User: The target is a dirigent protein from Adiantum capillus-veneris: MPTSLEYYVHVGFALPSLGTLIAPIDSSGSTGTFGQTQLFAFNVTEGADPTSYSLGSMRGYTVQASSTADFHGVEVEVLTYDDGSLNGTISLQGLINAGTNEIAIVGGTGDFRSARGYAIITFLNSTATVALYHHQLFFL

The starting nanobody, numbered sequentially along its chain, is: QVQLVESGGGLVQPGGRLRLSCAASGFDVGYNPVQWYRQSPGTERELVAAIVGESSDIDYGDSVKGRFTISRDNAKTTVYLEMNSLKPEDTATYYCSAMGHMLQYWGRGTQVTVSS

Here is the predicted structure of the unmutated complex.
Amino acid sequence: MPTSLEYYVHVGFALPSLGTLIAPIDSSGSTGTFGQTQLFAFNVTEGADPTSYSLGSMRGYTVQASSTADFHGVEVEVLTYDDGSLNGTISLQGLINAGTNEIAIVGGTGDFRSARGYAIITFLNSTATVALYHHQLFFL
Amino acid sequence: QVQLVESGGGLVQPGGRLRLSCAASGFDVGYNPVQWYRQSPGTERELVAAIVGESSDIDYGDSVKGRFTISRDNAKTTVYLEMNSLKPEDTATYYCSAMGHMLQYWGRGTQVTVSS
């Protein structure tokens, strides 16, 4: 298992890439989004260009759990990863907000069995329909 | 905290114009993507327009291209949708939406009705 990995995540804003599963429970709060649950399935590539080598997909959900000024969502995701040398899944979860985020690597399968560590998630840019994120994984 | 409030909807005749506003707080509309969606009864929400950055990347749905213009104020707190040459098929509830790290935020919507 490597000491680190990096890849690019292509966040499409429309179905089937991203969709709302559960509407907000309380829309009267400051954000009006508490309890909103979104599902996602994103393409993951070696390079920032969407035509770069496809490493796999990232599937999961977010749940908005606070409507205060320090608002956060809970993100749970599983990355299916295959670079031709390593293959398996990597499981990640943590608290997220609108900024740069750190989430935990909590496990994996295949070549990533017993994986632990953290990921740094950085927004790079966006078009009107797709946002680009950079993920850096650090294994312990 | 993120909050989006739409305004500017109403009743207008075919060929008319309206300007929708989306007031944002707790969110930098100049940095993250902001979109307008619309929905008619019995249909799925349809992307109408989107803006990212300082108006450097804008996208429109095919049915509104050339007729609608999305823009943002200098204070980066309000996103506008200028709607020209309105048609009956533009009748819908219009929603403002914003994205921050895979969290999608919605306003409550504003009604636009185009009829003679």

Advisor: Nothing here is measured; every structure and every effect on binding is a model's prediction.

User: The first round changes the binder by P33→L, I58→P and M99→I. P33 in CDR1 rests on target F13 and S126, I58 in CDR2 grazes target A128, and M99 in CDR3 meets target F13 and L18. If built, would this variant outbind the start?

Advisor: Probably not; it is predicted to fall short. No reliable pose emerges, so contacts cannot say which change is responsible.

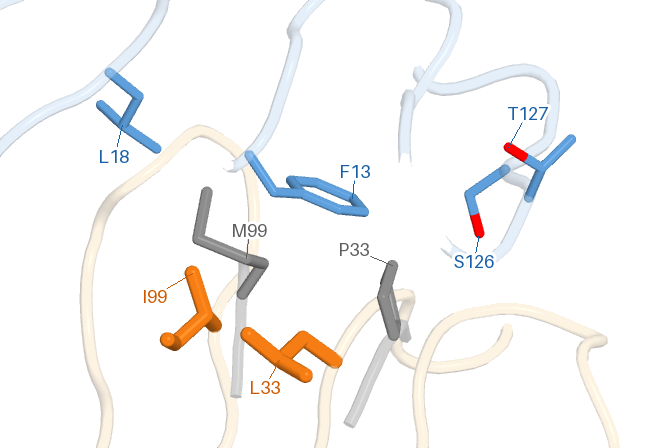
P33→L and M99→I near target F13, L18 and S126, with old side chains gray, new ones orange and target residues blue. Throughout, dashed lines are the polar contacts of just the one model drawn; some don't hold up in repeat predictions, and the text doesn't count them.

User: Binder Q104 in CDR3 hydrogen-bonds to target Q36 and Q38 through its backbone, and to Q38 through its side chain. What's the likely effect of Q104→V?

Advisor: Likely a loss in binding, with no dependable placement. Valine lacks glutamine's amide, which may matter beside these polar residues.

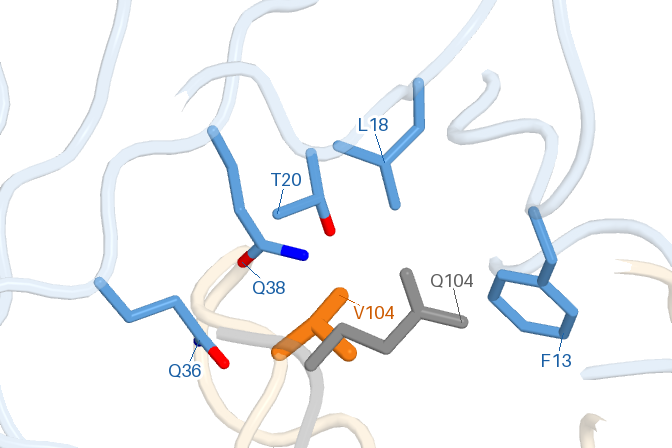
Q104→V beside target Q36 and Q38.

User: Binder A50 touches target A128, L103 lies against target T62, Q64 and I96, and Y105 meets target F71. Verdict on A50→P, L103→V and Y105→W?

Advisor: Detrimental, by prediction, and the pose is uncertain. Proline may strain the backbone, or valine may reach too little of the surface.

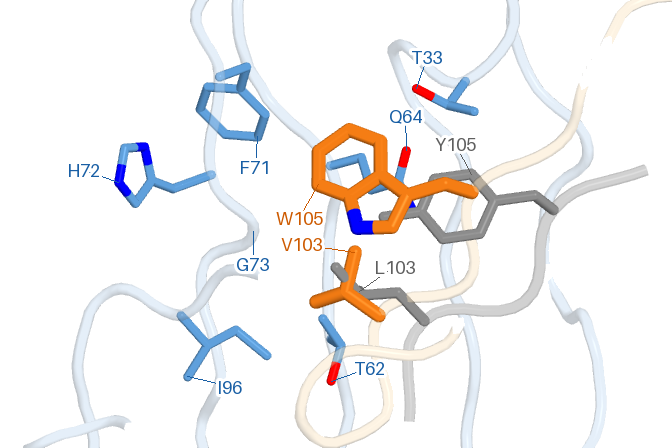
L103→V and Y105→W among target T62, Q64, F71 and I96.

User: Binder P33, A50 and L103 still hold their contacts around target F13, A128 and I96, respectively. Would P33→E, A50→S and L103→F beat the start?

Advisor: Probably not; weaker binding is expected. The model cannot place this variant reliably, leaving the cause open.

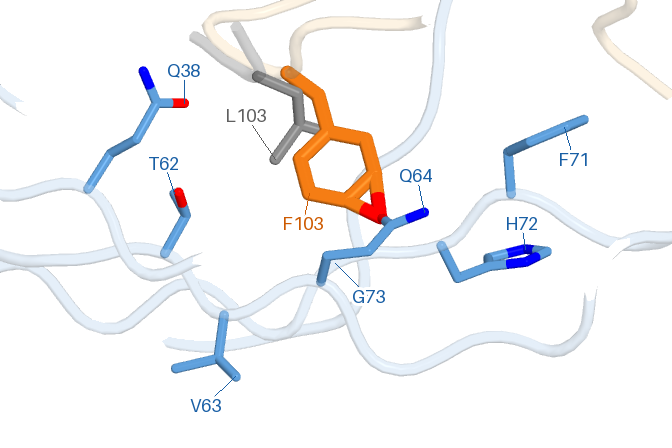
L103→F near target T62, Q64 and F71.

User: Binder D57 touches target T127 and hydrogen-bonds to the A128 backbone, while binder Q104 and Y105 engage target Q36, Q38 and F71. What should D57→L, Q104→Y and Y105→R do?

Advisor: Likely weaken binding, so the start remains the working design. There is no trustworthy pose, though replacing two hydrogen-bonding side chains could contribute.

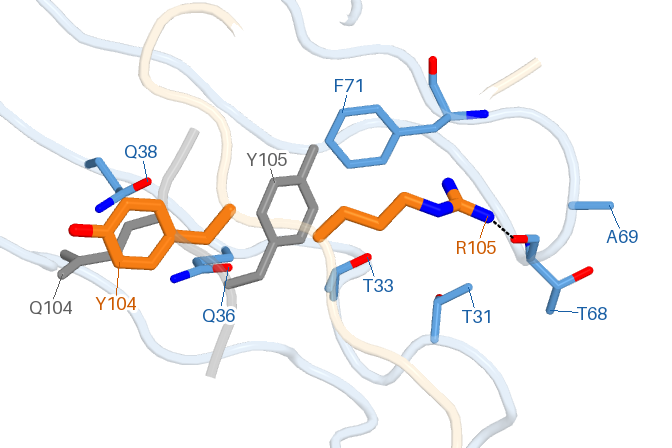
Q104→Y and Y105→R near target Q36, Q38 and F71.

User: Binder P33 sits on target F13 and S126, and binder G53 has no lasting contact. Verdict on P33→Q with G53→N?

Advisor: Strongly beneficial in the prediction, and both enter the working design. Q33 keeps target F13 and hydrogen-bonds to the T127 backbone, while N53 finds no steady partner. Binder N32 gains target F123 and Y133, though some contacts elsewhere lapse. Glutamine's amide may help reseat CDR1, but neither change is tested alone.

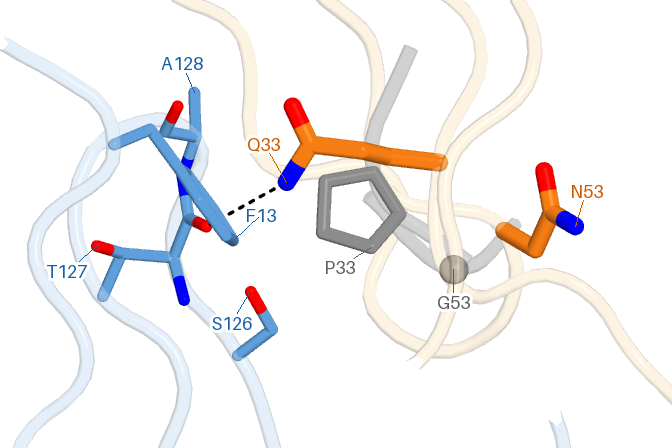
P33→Q and G53→N with target F13, S126 and T127.

User: Binder D57 still holds target T127 and the A128 backbone. Would a D57→S variant outdo the working design?

Advisor: Probably not; it is computed to bind less well. S57 makes no stable contact, presumably because serine is too short to reach that loop.

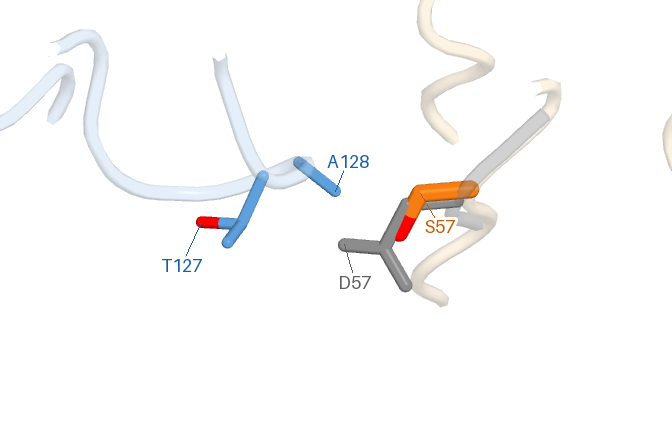
D57→S beside target T127 and A128.

User: In CDR3, M99 touches target F13. H101 hydrogen-bonds to target E75 and Y133 beside I96 and I121, and M102 meets target V11, L18, F40 and F42. What's the likely effect of M99→W, H101→Y and M102→L?

Advisor: Likely a gain in binding, and all three are kept. W99 spans target F13, L18 and Q38. Y101 retains the bond to target E75 and adds A98 and N101. L102 nestles against target V11, F40, F42 and T62, its backbone bonding to Q38 and T62. Larger rings and a branched chain plausibly fill this mostly hydrophobic surface better, though their shares cannot be separated.

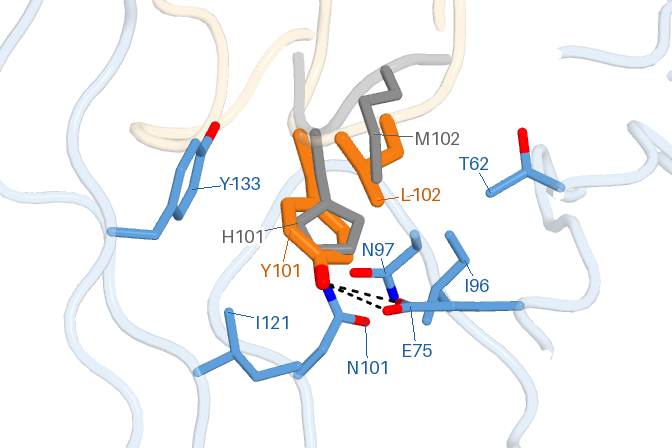
H101→Y and M102→L among target T62, E75, I96 and Y133.

User: Binder Q33 and W99 share target F13, with W99 also covering L18 and Q38. Binder Q104 bonds to target Q36 and Q64. Verdict on Q33→L, W99→Y and Q104→A?

Advisor: Predicted to be detrimental. L33 touches target F13 and A128, and Y99 keeps target F13 and L18 while bonding to Q38. A104 bonds only through its backbone. The smaller ring or the missing amides may be the cost.

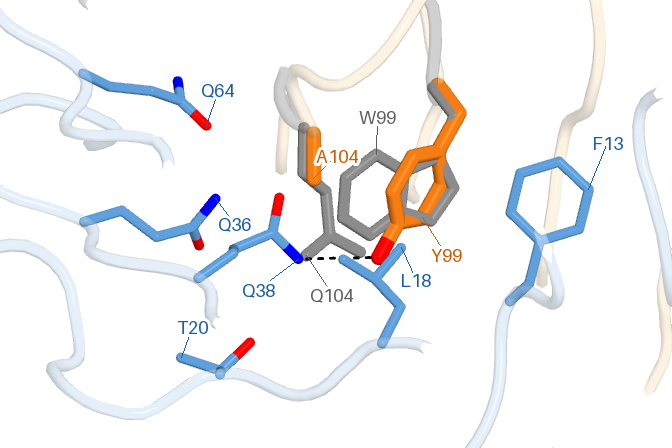
W99→Y and Q104→A near target F13, L18, Q36 and Q38.

User: Binder L103 now lies against target Q64, H72, G73, I96 and N97. Would L103→F alone beat the working design?

Advisor: Probably not; it is expected to fall short. The ring leaves target I96 for Q36, Q38, T62 and F71, and binder W99 loses target Q38. In that orientation it may crowd its neighbors.

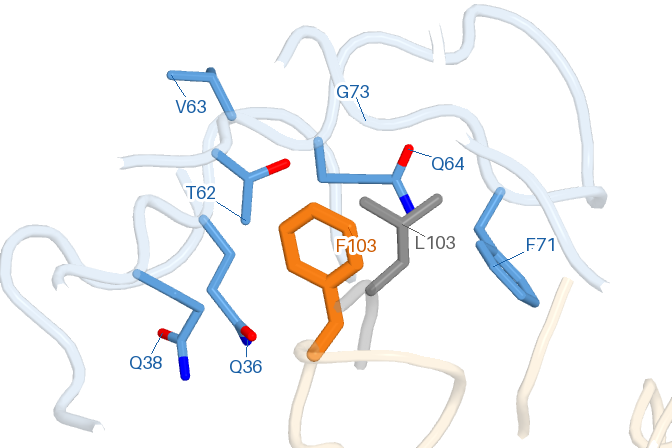
L103→F among target Q36, Q38, T62 and F71.

User: Binder A50 and E54 only brush target A128 and F123, whereas Y101 bonds to target E75 amid I96, I121 and Y133. What's likely from A50→S, E54→D and Y101→E?

Advisor: A predicted loss in binding. S50 and D54 make little or no contact. E101 keeps target I96 but brings a negative charge close to E75. Repulsion and the lost ring are the likeliest causes, although that change is not isolated.

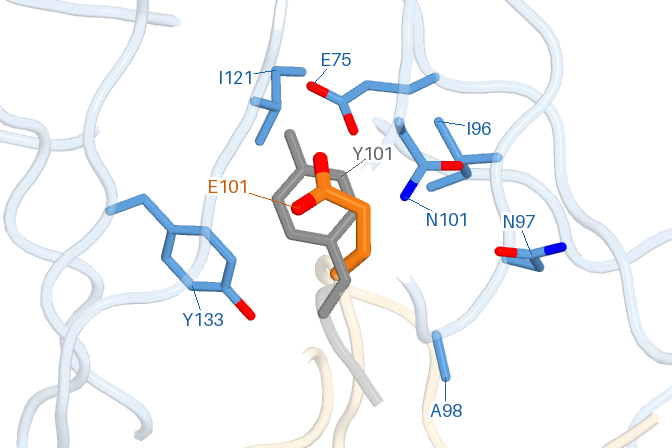
Y101→E near target E75, I96, I121 and Y133.

User: Binder V52 in CDR2 leans on target S126, T127 and A128. Verdict on V52→G?

Advisor: Beneficial, as modelled, and it joins the working design. G52 hardly touches those residues, but binder N53 now reaches target F123 and N125 and pairs backbone to backbone with S126. Removing the side chain seems to let CDR2 settle closer, outweighing binder D57's lost hydrogen bond.

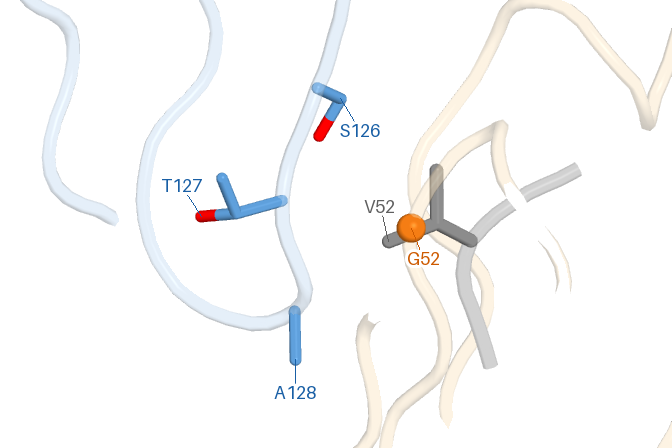
V52→G beside target S126, T127 and A128.

User: Binder G100 skims target N97 and A98, and L103 occupies its site by target G73 and I96. If built, would G100→L with L103→F bind better?

Advisor: Probably not; the prediction is weaker. L100 meets target F71, and F103 again turns toward target Q36 and Q38. Binder W99 loses target Q38, and binder Y31 and N53 lose target F123, suggesting that the added bulk shifts the fit.

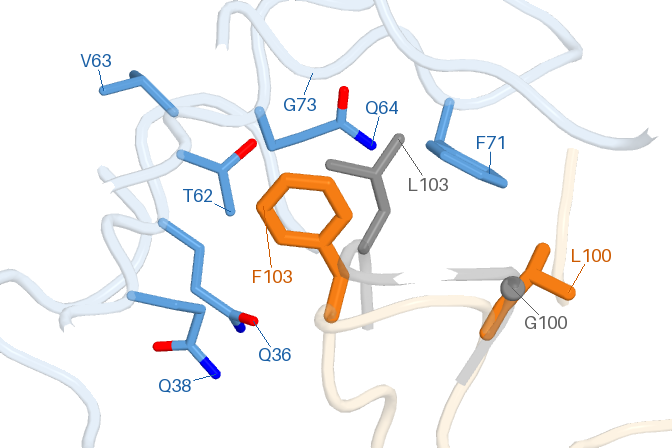
L103→F and G100→L near target Q36, Q38 and F71.

User: Binder Y31 touches target F123, S55 has no steady partner, and L103 remains by target I96. What's the likely effect of Y31→K, S55→G and L103→F?

Advisor: Likely no real change, so the working design stands. K31 keeps target F123, and G55 stays free. F103 now holds most of leucine's contacts, so phenylalanine appears tolerable when it stays in that site. Binder L102 loses its backbone bonds, while D57 regains its bond to target A128.

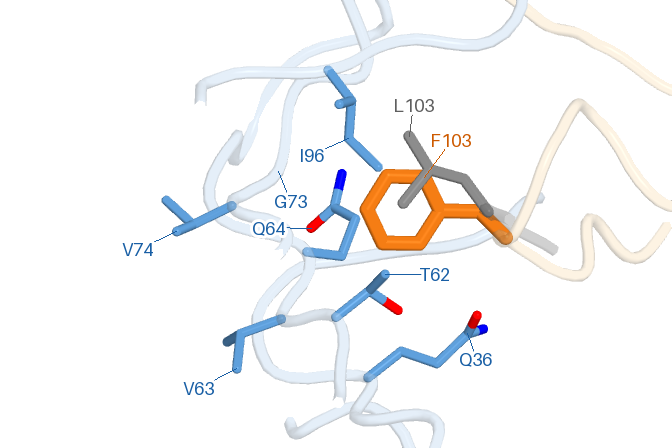
L103→F among target Q64, G73 and I96.

User: Binder N53 meets target F123 and N125 and bonds to S126, while binder D59 touches target T129. Verdict on N53→Y and D59→Y?

Advisor: Neutral, by prediction, and neither is kept. Y53 retains target F123 and the backbone pairing with S126, while Y59 only grazes target A128. That pairing may matter more than the side chain.

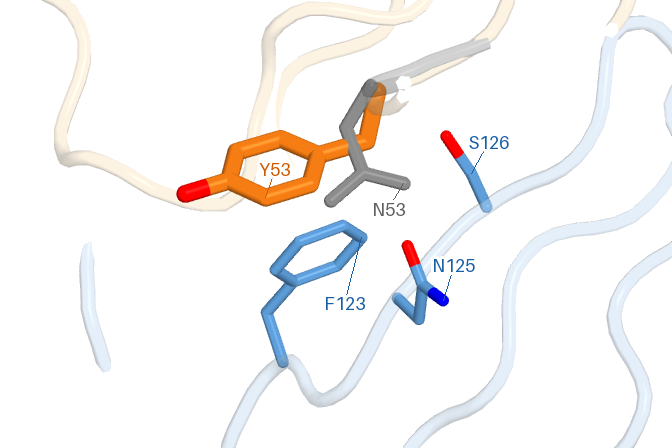
N53→Y beside target F123, N125 and S126.

User: Which design comes out best overall?

Advisor: The one carrying P33→Q, V52→G, G53→N, M99→W, H101→Y and M102→L, which has a confidently modelled interface and is predicted to bind far better than the start: QVQLVESGGGLVQPGGRLRLSCAASGFDVGYNQVQWYRQSPGTERELVAAIGNESSDIDYGDSVKGRFTISRDNAKTTVYLEMNSLKPEDTATYYCSAWGYLLQYWGRGTQVTVSS

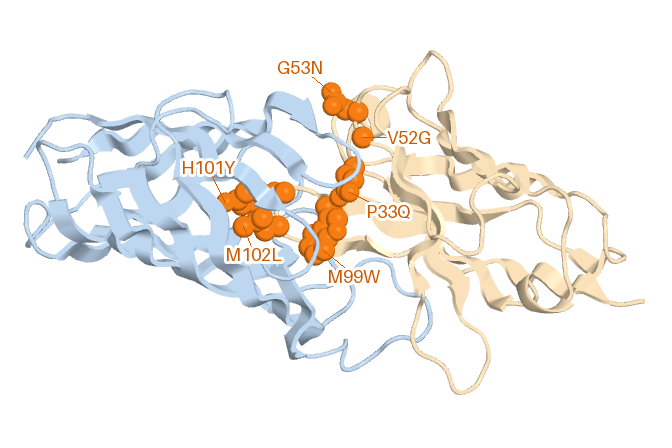
The final complex, with the target pale blue, the binder pale orange and changed side chains as orange spheres.

User: What does this target want from a binder?

Advisor: The predictions favor a CDR3 that combines hydrophobic filling with hydrogen bonds. That means a large aromatic at 99 over target F13 and L18, a hydrogen-bonding ring at 101 facing target E75, leucine at 102 against target F40 and F42, leucine at 103 by target I96, and glutamine at 104 beside target Q36.

Along target F123 to A128, they favor binder glutamine at 33, aspartate at 57, and glycine at 52, which apparently lets the neighboring backbone pair with the target.

They disfavor serine at 57, valine at 104, probably negative charge at 101, and bulk at 103 that spills toward target Q38.